Client: The target is a head-tail adaptor protein from Eubacteriales, and the sequence may be one domain of it.

Target sequence: MFYETKIEILQSPEDIPIKTIDADVQPYSGSVDFDYGLSLELSKRVFCDADTEISEELYCRIDTVYYKILDIKGWRDHMEIFLYECKRQVV

Starting binder sequence: NKKEEEEEIKEFIEKARKLVKFLMELANDYVRMRERGLKSLSPNYDVESQREELKEIAKKLLEVVKQVLPPDSEDAKELVEEIKKIQELL

This is the structural model for those sequences.
């Protein structure tokens, strides 16, 4: 698996990045569905090497777009990060 | 059957707790940005638009929790309390 995209890890959107990692960024058109019509849309899924400094309370910035980490699934030598796209200015 | 219903409720509680944690993190970030006077960080992160979405999600989650769980269950009490704290931050 080739990690071709640089993504920035941030504590919060107003902070400078704490690190940059190489990752495989995939479009993800799924949602987290709850019964009774409640759902949360996700826009990206990221694969990268396992990294204990990356946790669910952090943000990612990819190509200037901000994402909040919703969930991380850990595997033996890599992890899968599910991203919620933060709201952007509507023009 | 009761076993299937109990598993569905357990799954709902797990998902709801995950969403509550996620919303609380975003709400705390909003409060910090508001206290710093940040109305918009950039065209790619709109603090007020993010706040409005969080308010809507929290409102809907509260309604769903009250519909699905008995009001006297410990899980319902904990979830409702946490969602109300989120709403107070927003």
């Amino acid at each position: 698996m080739f990690y071709e995209t640089k993504i920035e890890i941030l504590q919060s959107p107003e902070d400078i990045p704490i690190k940059t990692i190489d990752a495989d960024v995939q479009p993800y058109s799924g949602s987290v569905d709850f019964d009774y019509g409640l759902s949360l849309e996700l826009s990206k899924r990221v694969f990268c090497d396992a990294d204990t400094e990356i946790s669910e309370e952090l943000y990612c910035r990819i190509d200037t777009v901000y994402y909040k980490i919703l969930d991380i699934k850990g595997w033996r030598d890599h992890m899968e990060i599910f991203l919620y796209e933060c709201k952007r200015q509507v023009v | 059957n009761k076993k299937e219903e109990e598993e569905e409720i357990k799954e709902f509680i797990e998902k709801a707790r995950k969403l509550v944690k996620f919303l609380m993190e975003l709400a705390n970030d909003y409060v910090r940005m508001r206290e710093r006077g940040l109305k918009s960080l950039s065209p790619n992160y709109d603090v007020e638009s993010q706040r409005e979405e969080l308010k809507e999600i929290a409102k809907k989650l509260l309604e769903v929790v009250k519909q699905v769980l008995p009001p006297d269950s410990e899980d319902a009490k904990e979830l409702v309390e946490e969602i109300k704290k989120i709403q107070e931050l927003l």

Consultant: Everything said here about structure or binding is a computational estimate from predicted complexes; none of it has been measured.

Client: Suppose F22Q, on helix 1, and I57T, on helix 2, were introduced into the binder. What would happen to its binding?

Consultant: It would likely weaken, with a large predicted loss. In the parent sequence, the binder's F22 lies against the target's L40, K68, L70 and Y84; Q22 keeps only L70. I57 grazes L40 and T57 grazes L38, so little changes there. The binder's K18 also loses its salt bridge with the target's E56. A polar side chain probably suits this largely oily patch poorly, though the two edits are not separated. The parent sequence stays as it is.

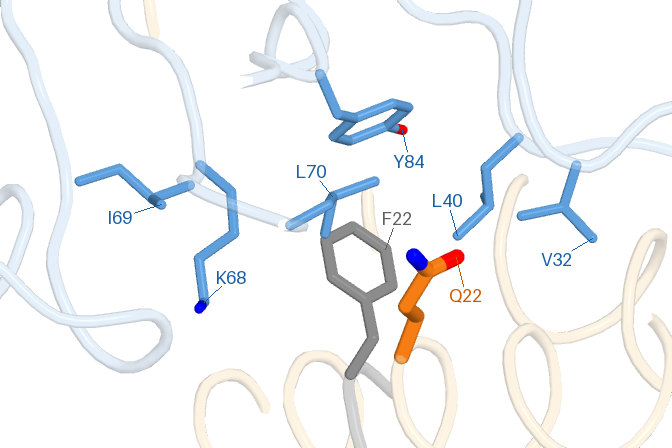
Close-up of F22Q, old side chain gray and new one orange, with the target's V32, L40, K68, I69, L70 and Y84 in blue. The close-ups each come from a single predicted structure, whose polar contacts are dashed; the text counts only contacts that most of the models share.

Client: Weaker or stronger: the binder with R32Q, on helix 1, and Y45F, in the loop?

Consultant: Weaker, and by a wide predicted margin. The binder's R32 forms a hydrogen bond with the target's S12 and a salt bridge with its E14, while Q32 holds no steady contact. F45 keeps the same neighbours as Y45: the target's P13, Y66 and C86. The contacts therefore point to the lost charge pairing with E14 as the likelier cause, but that is an inference from a double mutant. Neither edit is kept.

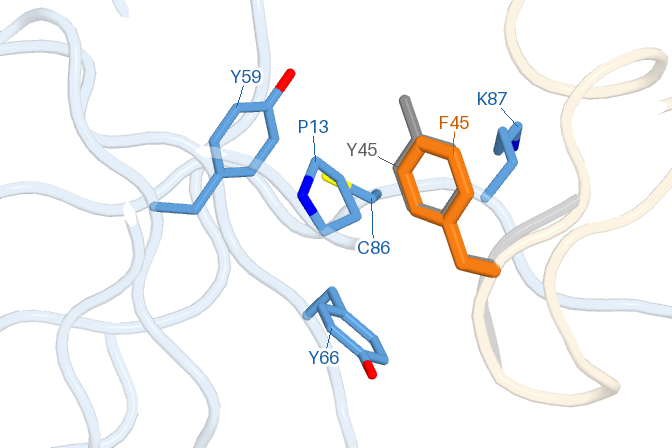
Close-up of Y45F, with the target's P13, Y59, Y66, C86 and K87.

Client: Characterise the binding outcome of R34V, on helix 1, with N44E, in the loop.

Consultant: Unchanged binding, as far as the predictions can tell. Neither R34 nor V34 holds a steady contact with the target. The binder's N44 hydrogen-bonds with the target's T64, including its backbone, and rests against T64, Y66 and R88; E44 keeps only Y66. The contacts do not explain why so much can be lost here at no predicted cost. With no gain to show, neither edit is carried forward.

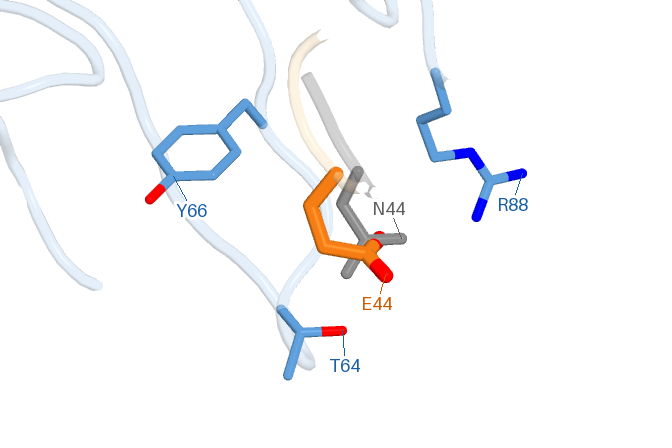
Close-up of N44E, with the target's T64, Y66 and R88.

Client: In what direction, if any, would F22W and R32G, both on helix 1, move binding to the target?

Consultant: Downward, with a large predicted drop. The binder's W22 still touches the target's L40 and L70 and gains L42, but it loses K68 and Y84. G32 has no side chain to reach S12 or E14, so both of R32's polar links vanish. K18 also loses its salt bridges with the target's E56 and D71. Tryptophan is aromatic like phenylalanine but larger, perhaps too large for this spot; the glycine may matter just as much. The parent sequence keeps F22 and R32.

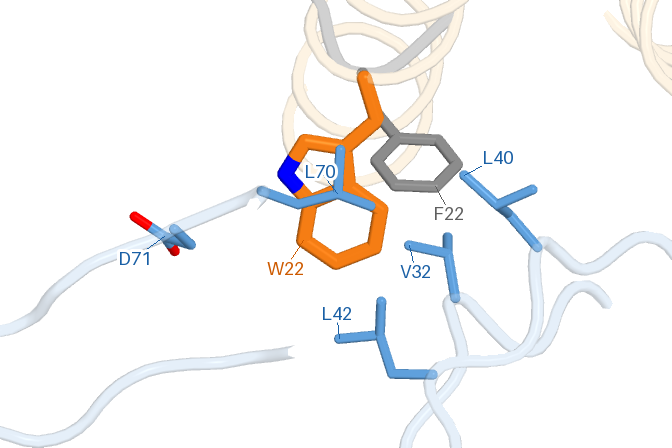
Close-up of F22W, the old binder laid onto the new pose, with the target's V32, L40, L42, L70 and D71.

Client: Judge the mutant with F22Q and L26Y, both on helix 1: does binding to the target drop?

Consultant: Yes, it is predicted to drop sharply. The modelled complex is too uncertain for its new contacts to be read. What is at stake is clear from the parent sequence: the binder's F22 covers the target's L40, K68, L70 and Y84, and L26 lies against Y59 and K68. Glutamine's polarity again looks ill suited to the oily part of that surface, but the bulkier Y26 could share the blame. Both edits are dropped.

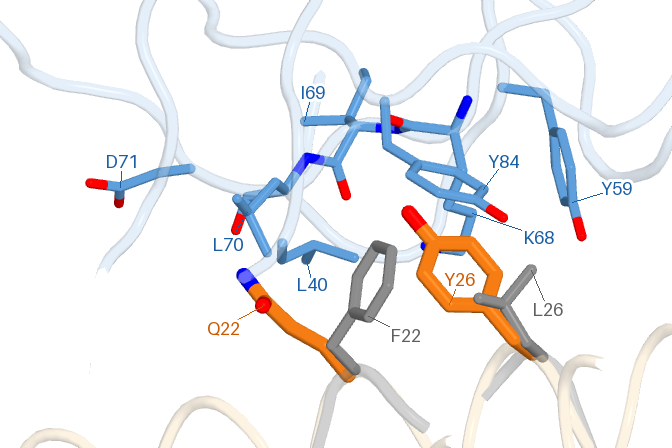
Close-up of F22Q and L26Y, the mutant laid onto the earlier design's pose, with the target's L40, Y59, K68, I69, L70, D71 and Y84.

Client: Suppose D29S, on helix 1, and Q50W, on helix 2, were introduced into the binder. What would happen to its binding?

Consultant: It would probably weaken, and the predicted loss is large. In the parent sequence, the binder's D29 hydrogen-bonds with the target's Y59 and rests against it. Q50 hydrogen-bonds with Y84 and with the backbone of K87, and also lies against K87. No reliable arrangement is predicted for the mutant, so the fate of these contacts is unknown. Tryptophan is much larger and less polar than glutamine, which may make it a poor substitute, but the effect of D29S cannot be told apart. The parent sequence is unchanged.

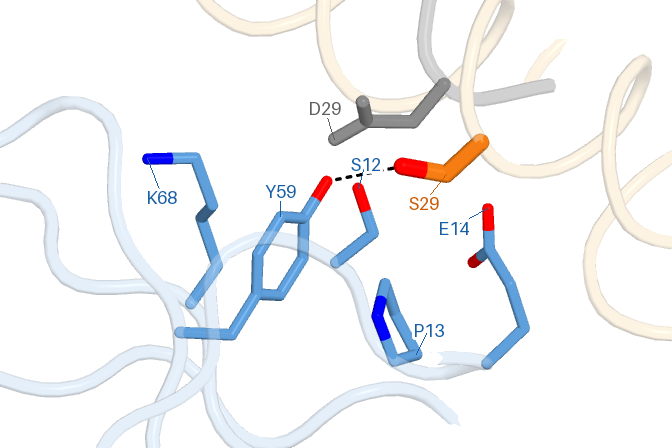
Close-up of D29S, with the target's S12, P13, E14, Y59 and K68.

Client: Weaker or stronger: the binder with S42G, in the loop, and V68H, on helix 2?

Consultant: Stronger, by a wide predicted margin. The edited positions themselves change little: S42 only grazes the target's Y66 and G42 holds nothing steady, while V68 and H68 both rest against Y36. The differences lie elsewhere. The binder's F12 now meets Y36, and K15 gains a salt bridge with the target's D35, although K21 loses its salt bridge with E56. The new pairing of opposite charges at K15 may help, but the contacts do not show which edit brings it about. Both G42 and H68 are carried forward in the parent sequence.

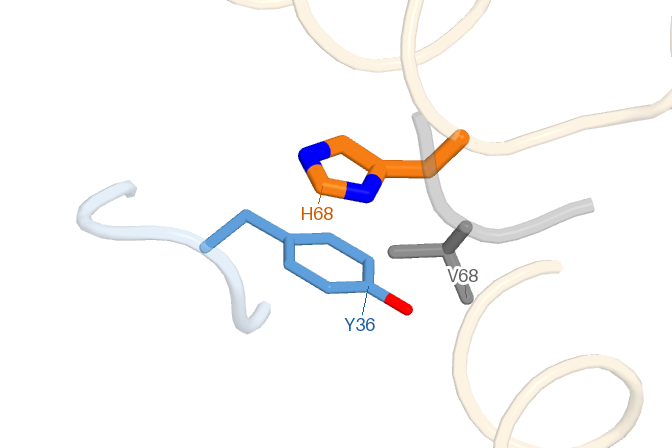
Close-up of V68H, with the target's Y36.

Client: Characterise the binding outcome of E25M, on helix 1, with N44H, in the loop.

Consultant: Impaired binding, a plain predicted loss rather than a large one. The binder's M25 still lies against the target's E57 and K68 but cannot keep E25's salt bridge with K68. H44 keeps a hydrogen bond with T64, yet loses N44's links to R88 and to the backbone of T64. The missing negative charge opposite K68 is a reasonable suspect, though the histidine could contribute. E25 and N44 stay in the parent sequence.

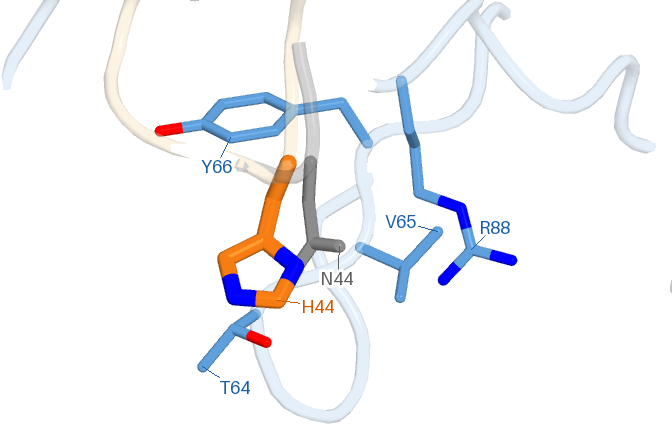
Close-up of N44H, with the target's T64, V65, Y66 and R88.

Client: In what direction, if any, would L19P and R32H, both on helix 1, move binding to the target?

Consultant: Downward, and far down by prediction. The binder's L19 rests against the target's F34 and L40; P19 keeps only F34. H32 merely brushes E14, losing R32's salt bridge there and its hydrogen bond with S12. Nearby, K15 loses F34 and M33 loses E14. Proline is smaller than leucine and generally fits badly within a helix, which may explain part of the loss; the change at R32 may explain the rest. Neither edit is adopted.

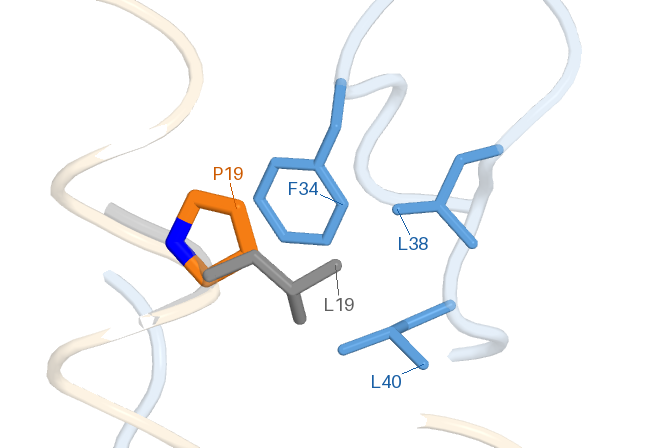
Close-up of L19P, with the target's F34, L38 and L40.

Client: Judge the mutant with Y45W, in the loop, and E53N, on helix 2: does binding to the target drop?

Consultant: Yes, a steep drop is predicted. The binder's W45 exchanges Y45's contact with the target's P13 for one with Y59, keeping Y66 and C86. N53 retains a hydrogen bond with Y84 but gives up E53's salt bridge with K87. Other links disappear too, including R32's hydrogen bond with S12 and the backbone pairing of P43 with Q89. Tryptophan's extra size may disturb this loop, but the lost charge at E53 is also a candidate. The parent sequence keeps Y45 and E53.

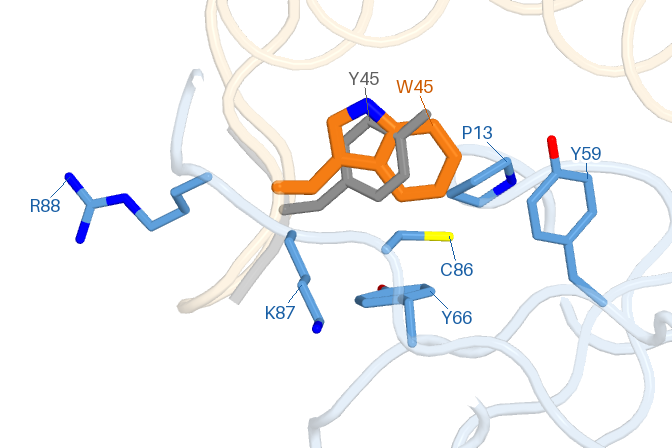
Close-up of Y45W, with the target's P13, Y59, Y66, C86, K87 and R88.

Client: Suppose D29S, on helix 1, and K60R, on helix 2, were introduced into the binder. What would happen to its binding?

Consultant: It would likely improve, with a plain predicted gain. The binder's D29 touches the target's P13 and Y59 and hydrogen-bonds with Y59; S29 hydrogen-bonds with E14 instead. R60 stays against L38, as K60 does, and adds a hydrogen bond to the backbone of G37. K21 also gains a salt bridge with E57, while R36 loses one with E14. An uncharged serine may sit more easily than aspartate near the negative E14, but the gain cannot be divided between the edits. S29 and R60 join G42 and H68 in the parent sequence.

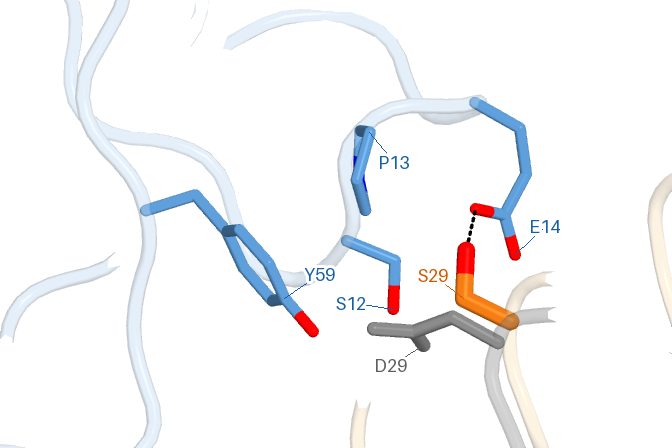
Close-up of D29S, with the target's S12, P13, E14 and Y59.

Client: Weaker or stronger: the binder with R36A, on helix 1, and N44L, in the loop?

Consultant: Weaker, with a large predicted loss. The binder's R36 only grazes the target's E14, and A36 reaches nothing. N44 gives up far more: its hydrogen bonds with T64 and R88 disappear, leaving L44 just brushing Q89. R32's hydrogen bond with S12 goes as well. Leucine is nonpolar and cannot replace those bonds, which may be why it fares worse than the polar E44 did in the starting sequence. That remains an inference, since R36A came along with it. Neither edit is retained.

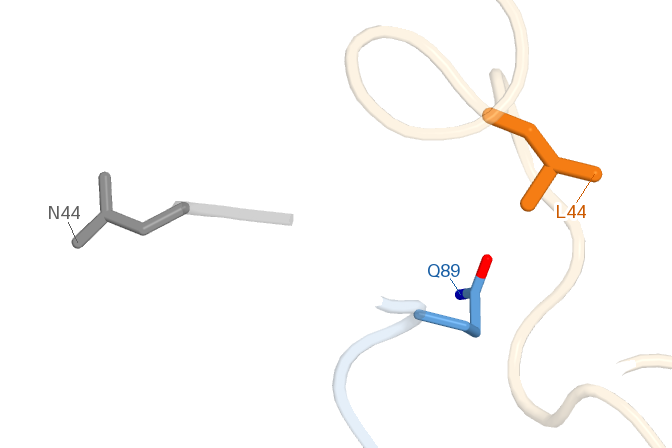
Close-up of N44L, the old binder laid onto the new pose, with the target's Q89.

Client: Characterise the binding outcome of F12Y, on helix 1, with E53N, on helix 2.

Consultant: Impaired binding is predicted, to a plain but not large degree. The binder's Y12 stays against the target's Y36 and adds D35, so nothing is visibly lost there. N53 still touches K87 and gains a hydrogen bond with Y84, but E53's salt bridge with K87 is gone. Losing a negative charge opposite a lysine is the likelier cause, though the edits are not separated. F12 and E53 remain in the parent sequence.

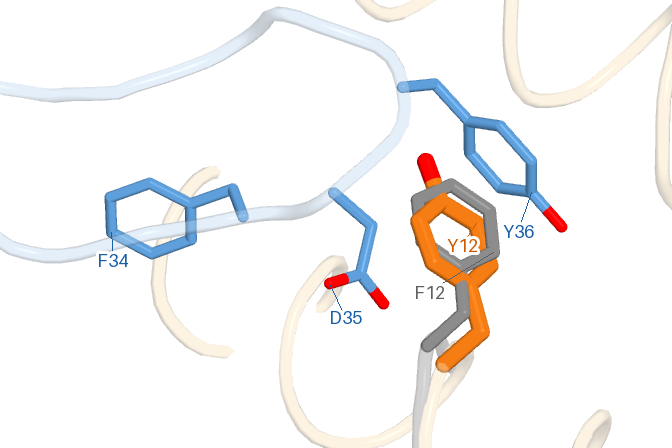
Close-up of F12Y, with the target's F34, D35 and Y36.

Client: In what direction, if any, would R32K, on helix 1, and Q50Y, on helix 2, move binding to the target?

Consultant: Downward, by a large predicted step. The new complex is not modelled with any confidence, so only the parent sequence's contacts can be described. There, the binder's R32 links to the target's S12 and E14, and Q50 hydrogen-bonds with Y84 and the backbone of K87 while resting against C86 and K87. Tyrosine is bulkier than glutamine and may not fit, but R32K could also be responsible. The parent sequence stays put.

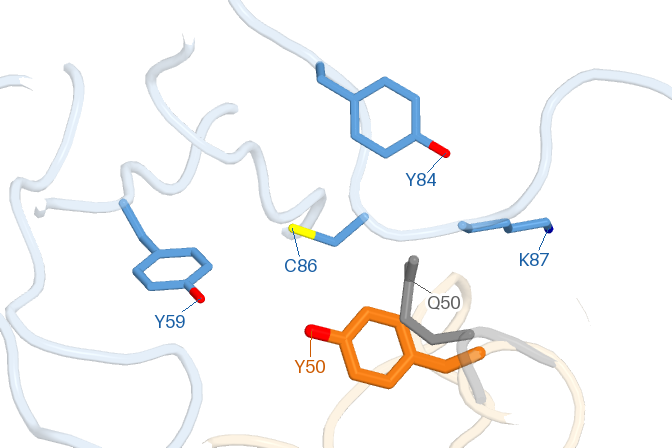
Close-up of Q50Y, with the target's Y59, Y84, C86 and K87.

Client: Judge the mutant with L19K, on helix 1, and Y45F, in the loop: does binding to the target drop?

Consultant: Yes, it is expected to drop a long way. The binder's K19 still touches the target's F34 but loses L40. F45 again has the same neighbours as Y45, namely P13, Y66 and C86. Elsewhere, K15 loses its salt bridge with D35. A charged lysine is probably a poor match for the oily F34 and L40, although the part played by Y45F remains open. Both edits are set aside.

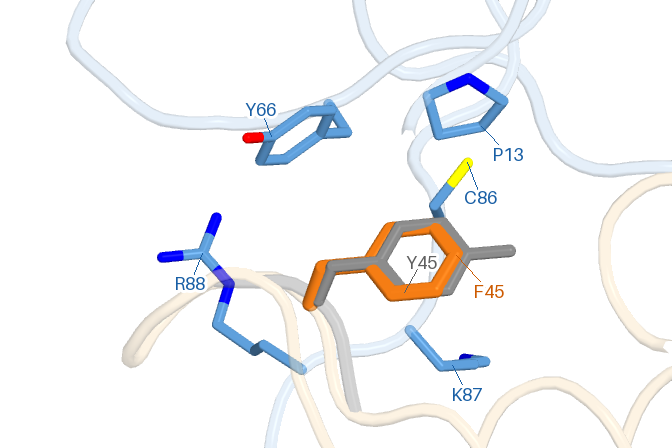
Close-up of Y45F, with the target's P13, Y66, C86, K87 and R88.

Client: Suppose F22G and E25Q, both on helix 1, were introduced into the binder. What would happen to its binding?

Consultant: It would probably weaken, with a large predicted loss. The binder's G22 merely grazes the target's K68 and L70, abandoning L40 and Y84. Q25 stays against E57 and K68 and replaces the salt bridge to K68 with a hydrogen bond. K15 also loses its salt bridge with D35. Removing the whole aromatic side chain at F22 is the likelier cause, but the pair is untested apart. F22 and E25 are kept.

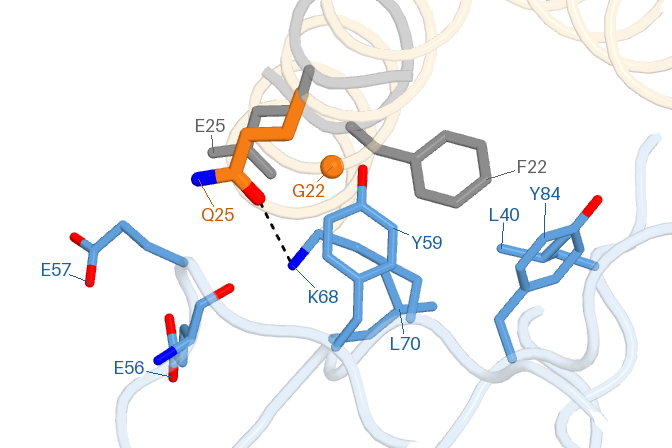
Close-up of F22G and E25Q, with the target's L40, E56, E57, Y59, K68, L70 and Y84.

Client: Weaker or stronger: the binder with K15M and R32K, both on helix 1?

Consultant: Weaker, by a plain predicted margin. The binder's M15 remains against the target's F34 but loses the salt bridge K15 makes with D35. K32 keeps a positive charge, yet only brushes S12 and E14, where R32 holds both. K18 and L19 lose contacts as well. The lost charge pairing at D35 may account for some of this, with R32K a possible partner in the loss. The parent sequence is unchanged.

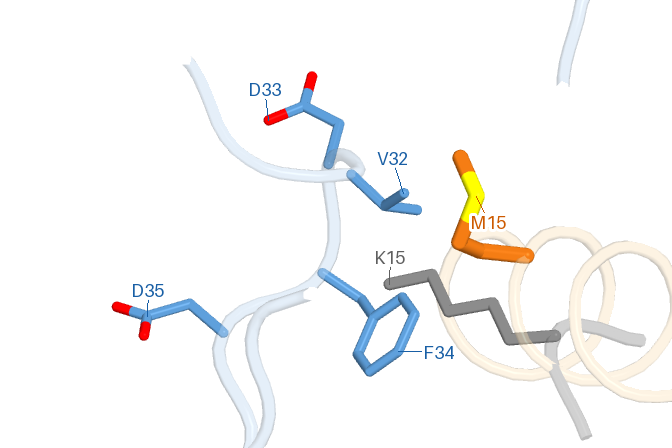
Close-up of K15M, with the target's V32, D33, F34 and D35.

Client: Which sequence stands as the best, and how does it differ from the start?

Consultant: The parent sequence that carries S42G, V68H, D29S and K60R. It is predicted to bind far better than the starting design.

Final binder sequence: NKKEEEEEIKEFIEKARKLVKFLMELANSYVRMRERGLKSLGPNYDVESQREELKEIAKRLLEVVKQHLPPDSEDAKELVEEIKKIQELL

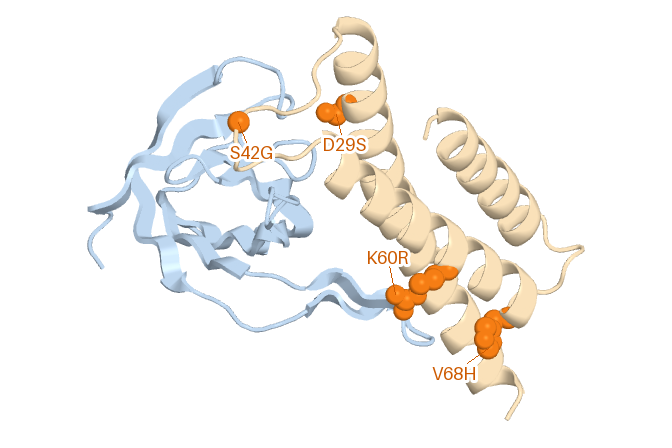
The whole final complex, target pale blue and binder pale orange, with the side chains that differ from the start as orange spheres.

Client: What does this target want from a binder?

Consultant: The predictions favor an oily centre on helix 1, ringed by well-placed charges. F22 faces the target's L40, K68, L70 and Y84, and glutamine, tryptophan and glycine there all came with large predicted losses. L19, beside F34 and L40, also looks best left as leucine; avoid proline or lysine.

Around that centre, the binder needs positive charge at K15 to face D35, and arginine at R32 to reach S12 and E14. Every replacement at R32 accompanied a loss, even lysine. Negative charge is favored at E25 and E53, facing K68 and K87. Serine at S29, near E14, and arginine at R60, near L38 and G37, belong to a mutant predicted to improve.

At the loop and the start of helix 2, keep Q50 and avoid large aromatics there. A polar residue seems safer than leucine at N44, while Y45 is best left alone, since its replacements were never tested separately. G42 and H68 arrived together with a large predicted gain that their own contacts do not explain. Nearly all these edits came in pairs, so each position's share remains an inference.